# Mutations in a minibinder against UDP-glucose 4-epimerase

The starting design is a 68-residue minibinder that lays its first helix against a bacterial UDP-glucose 4-epimerase. Every structure and effect on binding described here comes from computation, not experiment.

Target sequence: MRKVLITGAAGQIGRSLRELLAGCYQFRCLDLKPISGADDVIIADITDFEAVSQAMDGVDGVIHLASNPDVQQPWEDVYRGGIAGTYNVFEAARRVGIKQLIYASSNHVSGWREVVGESHITPEMVVRPDSLYGVGKAFGEALAQFFVDQYGMSIICLRIGSFLPYPNSDRSLKTWCSPRDLAQLVQKSLDHQDLGFQIFYGVSNNTNRIWNIDNARQLIDYQPQDNAELNYITDKPNV

Starting binder sequence: PLTFEDRWTKYYYQVALRYVHGIDPNGDDEDDEEDEALESGDEDENMARILKAGLMTAEELEHYRRLR

A model of the two together, with the target as the first chain:
């Protein structure tokens, strides 16, 4: 069983992946927060290069989730966690010879395309971030491309939609990424260890999906199972 | 050994359980002690609430009973 490091393992995505994929991988968890019930936990900040480097020992692949998820976060947080921290994770993995990373990017990398009403948005289009958060994630995608080209790594960037156990807004009808669909996307990405640089949108099979997933369908047989319109309950009134 | 479908059924039951108890099912920090307390309540009443809310089918709830 392959050992996989998850940074950001205490967050909502990390908890969901550890639970849904528990039989598939041996997880090492890295987070600022403690994690009860996990056997292999390192409490550290990704800006601490030494701690990140030590977390790579004996690891076969990395899922890098650690980030401040606030889209409105100030530049200082983007710079520290999103840029410096992401560099540390990529560089530490490279130094120990880990070939495979899954990078949690964001739909916000192309978010301005949504703001201006584009549909059928593809991973190959020029980035149009809607926030400094999105700019930081675009940095991580560029870094991934460089580490693939320069060092022969295989790095799949996931532009994750609205990751929610339960779709809860008009926007999420288009953008929802269910826990089981993200778990499938991650598992299939990890099972393809030599795809070089890829960008996949992490989104469920929503009726009004605005992001193209054809590359994930073709390259890793991604088959999202959920549709937000079939799971959406109208118990949240508009006020 | 649990299949992926088994793990998903257990996962989603917790989401539904939080919902029917008025707890945000999409909360950023799940509290393991809170979830455990909810599960230790009256299971038949919890499942009836979940079924009535349309969050899980009777077949899905029966699947959960076999797993726990």
């Amino acid at each position: 069983m392959r050992k996989v490091l998850i940074t950001g393992a205490a967050g909502q995505i990390g908890r969901s992946l550890r639970e849904l994929l528990a039989g598939c991988y041996q997880f090492r968890c890295l987070d600022l927060k403690p994690i009860s019930g996990a056997d292999d936990v390192i409490i550290a900040d990704i800006t601490d290069f030494e701690a990140v480097s030590q977390a790579m020992d004996g690891v076969d692949g990395v899922i890098h989730l650690a980030s401040n998820p606030d889209v409105q976060q100030p530049w200082e947080d983007v710079y520290r966690g999103g840029i410096a921290g992401t560099y540390n994770v990529f560089e530490a993995a490279r130094r120990v010879g880990i070939k495979q990373l899954i990078y949690a990017s964001s739909n916000h990398v192309s978010g301005w395309r949504e703001v201006v009403g584009e549909s059928h948005i593809t991973p190959e289009m020029v980035v149009r971030p809607d926030s400094l958060y999105g700019v930081g994630k675009a940095f991580g995608e560029a870094l991934a491309q460089f580490f693939v080209d320069q060092y022969g790594m295989s790095i799949i960037c996931l532009r994750i939609g609205s990751f929610l156990p339960y779709p809860n807004s008009d926007r999420s009808l288009k953008t929802w990424c269910s826990p089981r669909d993200l778990a499938q996307l991650v598992q299939k990405s990890l099972d393809h260890q030599d795809l070089g640089f890829q960008i996949f949108y992490g989104v469920s099979n929503n009726t009004n999906r605005i992001w193209n997933i054809d590359n994930a369908r073709q390259l890793i047989d991604y088959q999202p199972q959920d549709n937000a319109e079939l799971n959406y309950i109208t118990d949240k009134p508009n006020v | 050994p649990l299949t992926f479908e088994d793990r998903w059924t257990k996962y989603y039951y917790q989401v539904a359980l939080r919902y029917v108890h008025g707890i945000d099912p999409n909360g950023d920090d799940e509290d393991d002690e809170e979830d455990e307390a909810l599960e230790s309540g009256d299971e038949d009443e919890n499942m009836a609430r979940i079924l009535k809310a349309g969050l899980m089918t009777a077949e899905e709830l029966e699947h959960y009973r076999r797993l726990r």

Along that helix, binder residues Phe4, Arg7, Trp8 and Tyr11 gather around target Leu20, while binder Val15 rests on target Pro165. Binder Asn26 and Leu55, both in loops, meet the target loop that carries Tyr166. Each candidate is made from the baseline, the best design so far, and compared with it.

## Candidate 1: Phe4 to Ala

Binder Phe4, early in the first helix, lies against target Leu20, Leu21, Arg180 and Ala183. Cutting it back to Ala leaves predicted binding about the same, and Phe4 stays. Ala makes no lasting contact, but binder Arg7 gains a hydrogen bond to the backbone of target Leu20, which may offset the lost packing.

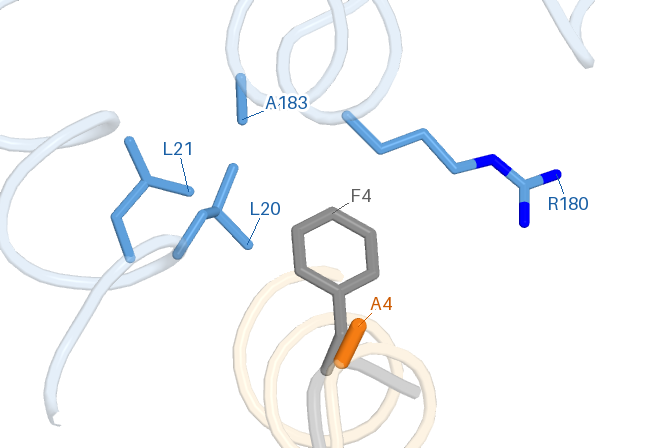
Binder Phe4 (gray) to Ala (orange), with target Leu20, Leu21, Arg180 and Ala183 in blue. Here and below, any dashes link polar atoms that lie close in one sampled model; the discussion ignores those that don't recur across predictions.

## Candidate 2: Tyr11 to Ala

Binder Tyr11 hydrogen-bonds to target Ser16 and fits against Glu19, Leu20 and Pro179. Mutation to Ala brings a large predicted loss and is discarded. The calculation cannot settle on a reliable placement for this binder, suggesting that the tyrosine anchors the helix by combining a broad ring with a polar tip.

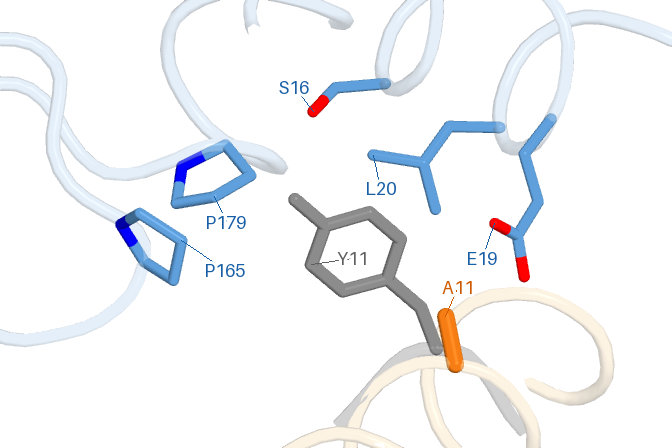
Binder Tyr11 to Ala, overlaid on the baseline pose, with target Ser16, Glu19, Leu20 and Pro179.

## Candidate 3: Arg7 to Tyr

Binder Arg7 leans on target Leu20 and Ala22. Tyr in its place is computed to be about neutral, so the baseline stands. The ring keeps both contacts and also reaches target Gly23, but the arginine's long hydrocarbon stem probably covers this surface well enough.

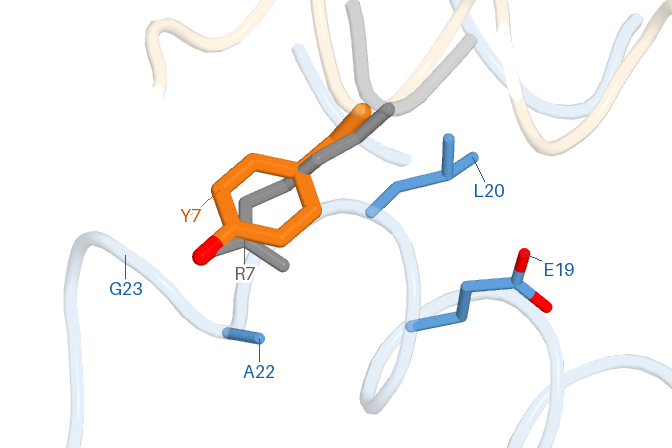
Binder Arg7 to Tyr, beside target Leu20, Ala22 and Gly23.

## Candidate 4: Tyr12 to Arg

Binder Tyr12, midway along the first helix, only grazes target Pro165 and Tyr166. Mutation to Arg is favored by the calculation and enters the baseline. Arg12 hydrogen-bonds to target Asn231. Elsewhere, binder Glu5 gains a salt bridge with target Arg180, and the backbone of binder Leu55 bonds to target Tyr166. Replacing a poorly engaged ring with a flexible polar chain may help the interface settle.

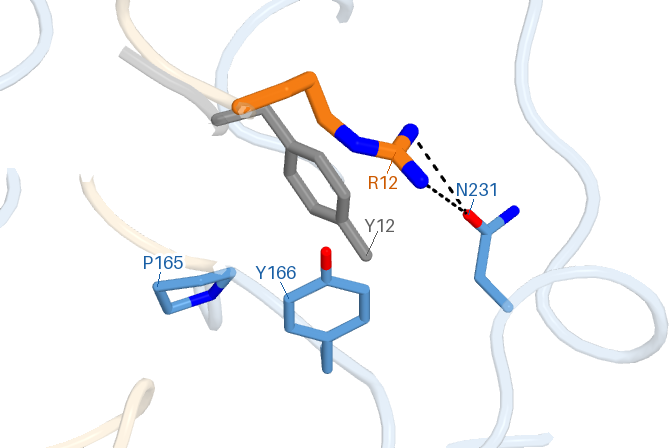
Binder Tyr12 to Arg, with target Pro165, Tyr166 and Asn231.

## Candidate 5: His21 to Asn

Binder His21, at the end of the first helix, has no persistent contact with the target. Changing it to Asn has little predicted effect, and His21 remains. Asn finds no partner either, which likely explains the tolerance.

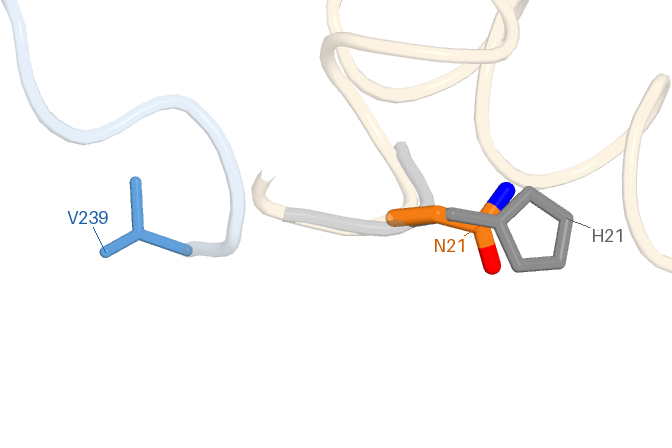
Binder His21 to Asn, shown with target Val239.

## Candidate 6: Glu30 to Trp

Binder Glu30, in a loop, lies along target Arg15 and forms a salt bridge with it. Trp is neither favored nor disfavored by the calculation and is not adopted. The indole still rests on Arg15, although the salt bridge goes, as does the hydrogen bond from binder Tyr11 to target Ser16. The charge pair may be worth little here.

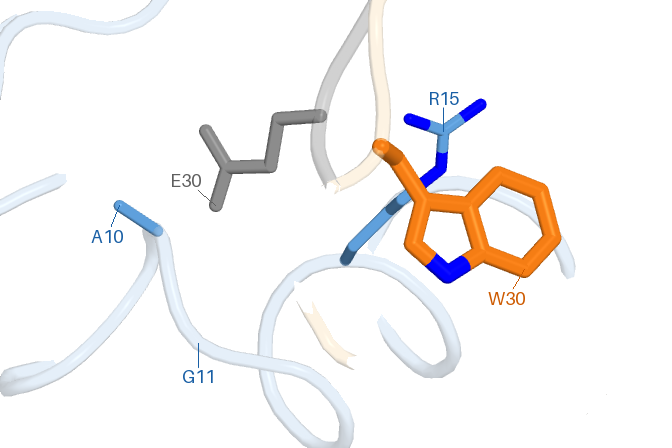
Binder Glu30 to Trp, with target Ala10, Gly11 and Arg15.

## Candidate 7: Gln14 to Arg

Binder Gln14 sits on the first helix without a steady target partner. Mutation to Arg is predicted to strengthen binding and is carried forward. The longer, positive side chain forms a salt bridge with target Glu19, the likeliest source of the gain. Binder Tyr19 also comes against target Lys236, while binder Asp32 loses its hydrogen bond to target Ser36.

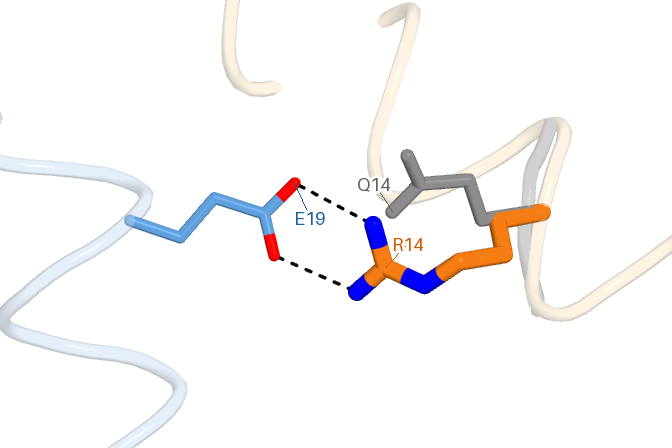
Binder Gln14 to Arg, beside target Glu19.

## Candidate 8: Gly22 to Val

Binder Gly22, in the loop just past the first helix, brushes target Pro237. The predicted effect of Val is negative, so Gly22 is kept. Val makes no stable contact. Binder Tyr19 and Asn26 lose their hydrogen bonds to the target backbone, though binder Asp28 and Asp29 gain salt bridges with target Lys33 and Arg18, respectively. A side chain that branches close to the backbone may force the loop into a less suitable shape.

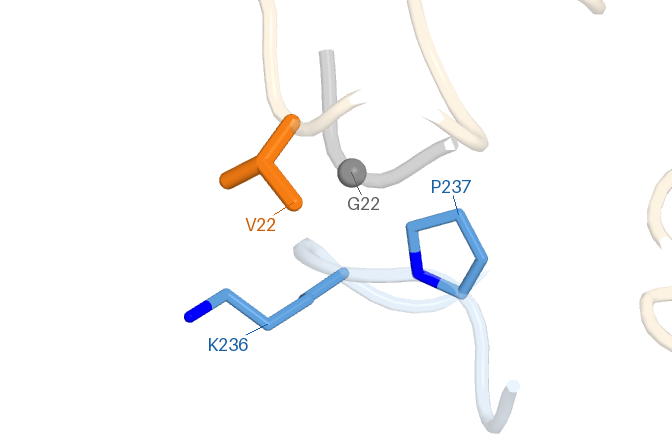
Binder Gly22 to Val, with target Lys236 and Pro237.

## Candidate 9: Arg12 to Glu

In the baseline, binder Arg12 touches target Tyr166 and hydrogen-bonds to Asn231. Reversing its charge with Glu leaves computed binding essentially unchanged, and Arg12 stays. Glu only skims Tyr166 and makes no bond to Asn231. The earlier gain at this position may therefore owe more to removing the tyrosine than to positive charge or that hydrogen bond.

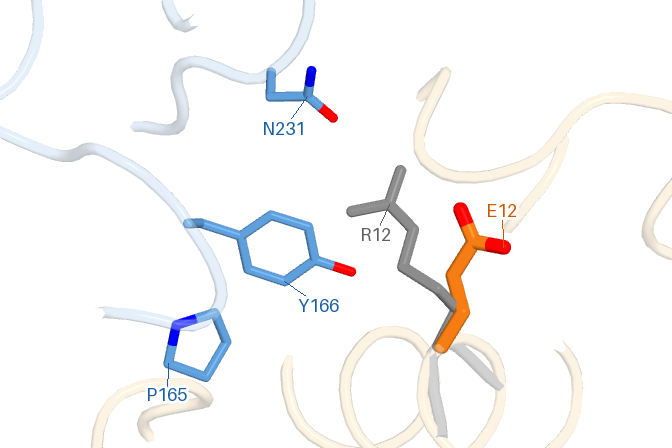
Binder Arg12 to Glu, with target Pro165, Tyr166 and Asn231.

## Candidate 10: Val15 to Met

Binder Val15, on the first helix, now contacts target Pro165 and Tyr166. Mutation to Met yields a predicted gain and joins the baseline. Met touches the same residues, while a backbone hydrogen bond to target Tyr166 appears at binder Ala16 and disappears at binder Leu55. The longer, flexible nonpolar chain plausibly molds itself better to the two target rings.

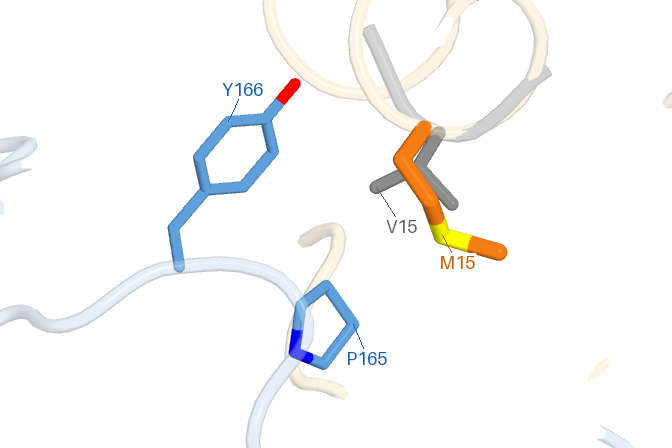
Binder Val15 to Met, beside target Pro165 and Tyr166.

## Candidate 11: Glu30 to Val

Binder Glu30 still pairs with target Arg15. Replacing it with Val makes no appreciable difference to predicted binding, and the baseline is retained. Val gives up both the salt bridge and the packing, so this contact appears dispensable, perhaps because water competes well for the charges.

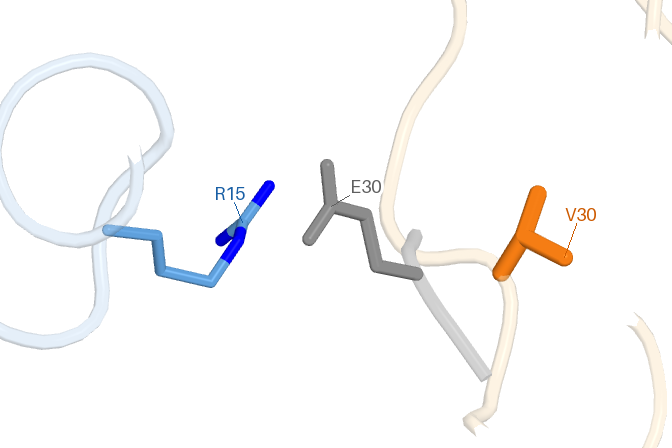
Binder Glu30 to Val, shown with target Arg15.

## Candidate 12: Asn26 to Asp

From its loop, binder Asn26 nestles against target Leu164 and hydrogen-bonds to the backbone of Tyr166. Mutation to Asp is computed to be unfavorable and is set aside. Asp instead touches target Pro165 and bonds through its own backbone to target Gln12, while binder Met15, Ala16 and Pro25 lose their hold on target Tyr166. The asparagine amide can donate a hydrogen bond and the similarly sized carboxylate cannot, which probably unsettles the patch.

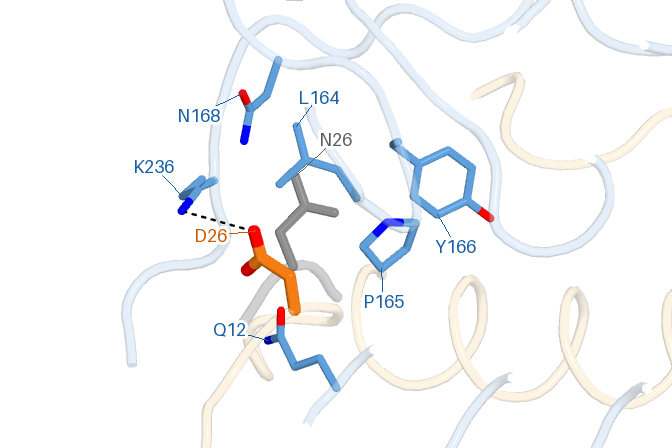
Binder Asn26 to Asp, with target Gln12, Leu164, Pro165 and Tyr166.

## Candidate 13: Gly22 to Lys

Binder Gly22 remains in marginal contact with target Pro237. With Lys there, predicted binding holds level, and the mutation is not kept. Lys also just brushes the proline. Its acceptance suggests that the difficulty with Val lies in shape more than size.

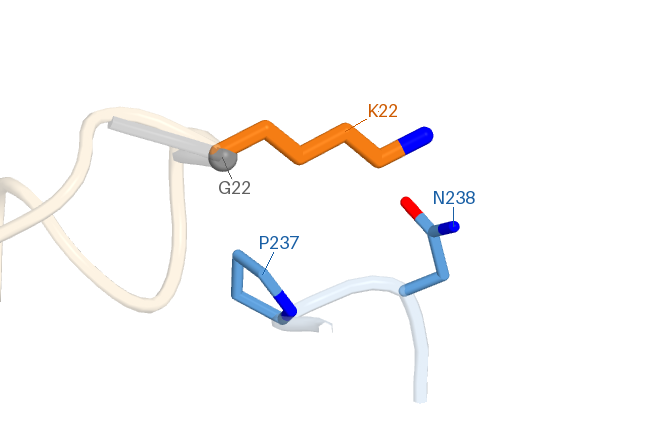
Binder Gly22 to Lys, with target Pro237 and Asn238.

## Candidate 14: Tyr19 to Phe

Binder Tyr19, late in the first helix, covers target Ile233 and Pro237 and hydrogen-bonds to the backbone of Lys236. Phe, which lacks the hydroxyl, is computed to be about equivalent, so Tyr19 remains. The ring keeps its packing without the hydrogen bond, implying that the hydroxyl adds little.

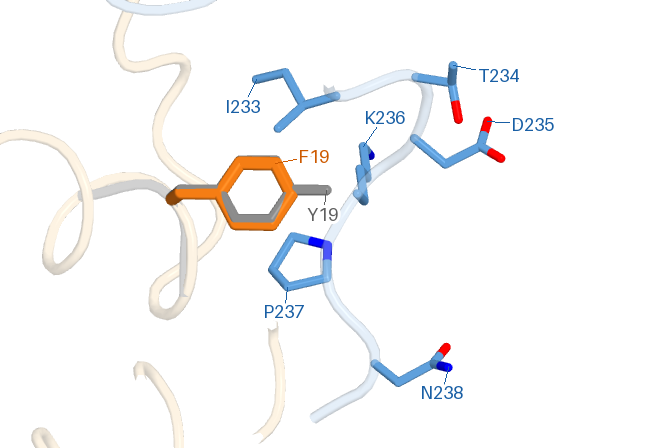
Binder Tyr19 to Phe, with target Ile233, Lys236 and Pro237.

## Candidate 15: Gly22 to Tyr

Here binder Gly22, at the edge of target Pro237, becomes Tyr. The predicted effect is neutral, and the baseline stands. The ring settles on Pro237, binder Tyr19 bonds to the backbone of target Thr234, and binder Lys52 engages target Val239. The contacts do not explain why these additions bring no gain.

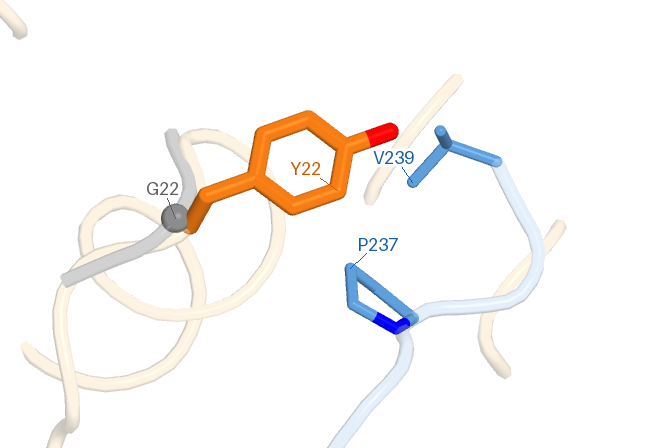
Binder Gly22 to Tyr, with target Pro237 and Val239.

## The resulting design

The best design overall is candidate 10, which carries Tyr12 to Arg, Gln14 to Arg and Val15 to Met. It shows a large predicted gain over the start, and its interface is modelled with confidence.

Final binder sequence: PLTFEDRWTKYRYRMALRYVHGIDPNGDDEDDEEDEALESGDEDENMARILKAGLMTAEELEHYRRLR

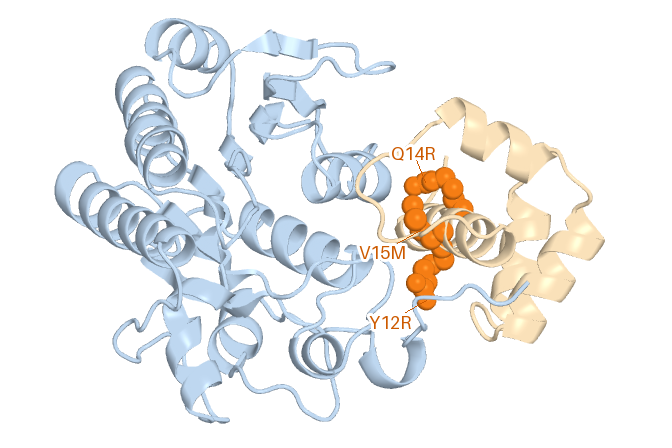
The final complex, with the target in pale blue, the binder in pale orange and side chains that differ from the start as orange spheres.

## What this target wants from a binder

The predictions favor a helix that spans the target's Leu20 patch and its Pro165–Tyr166 loop. Binder Tyr11 is the clearest anchor, and binder Asn26 appears to supply a needed hydrogen-bond donor to the target backbone. Also favored are a long positive side chain at binder position 14, facing target Glu19, and a flexible nonpolar one at position 15. At position 12, a flexible polar residue of either charge serves.

Binder positions 4, 7, 21 and 30 tolerate the mutations tried, and position 19 accepts Tyr or Phe. Binder Trp8 lies against target Leu20, Pro179 and Arg180, but its importance is untested. The calculation disfavors truncating Tyr11, replacing the Asn26 amide with an acid, and placing β-branched Val at position 22, where Gly, Lys and Tyr all fit.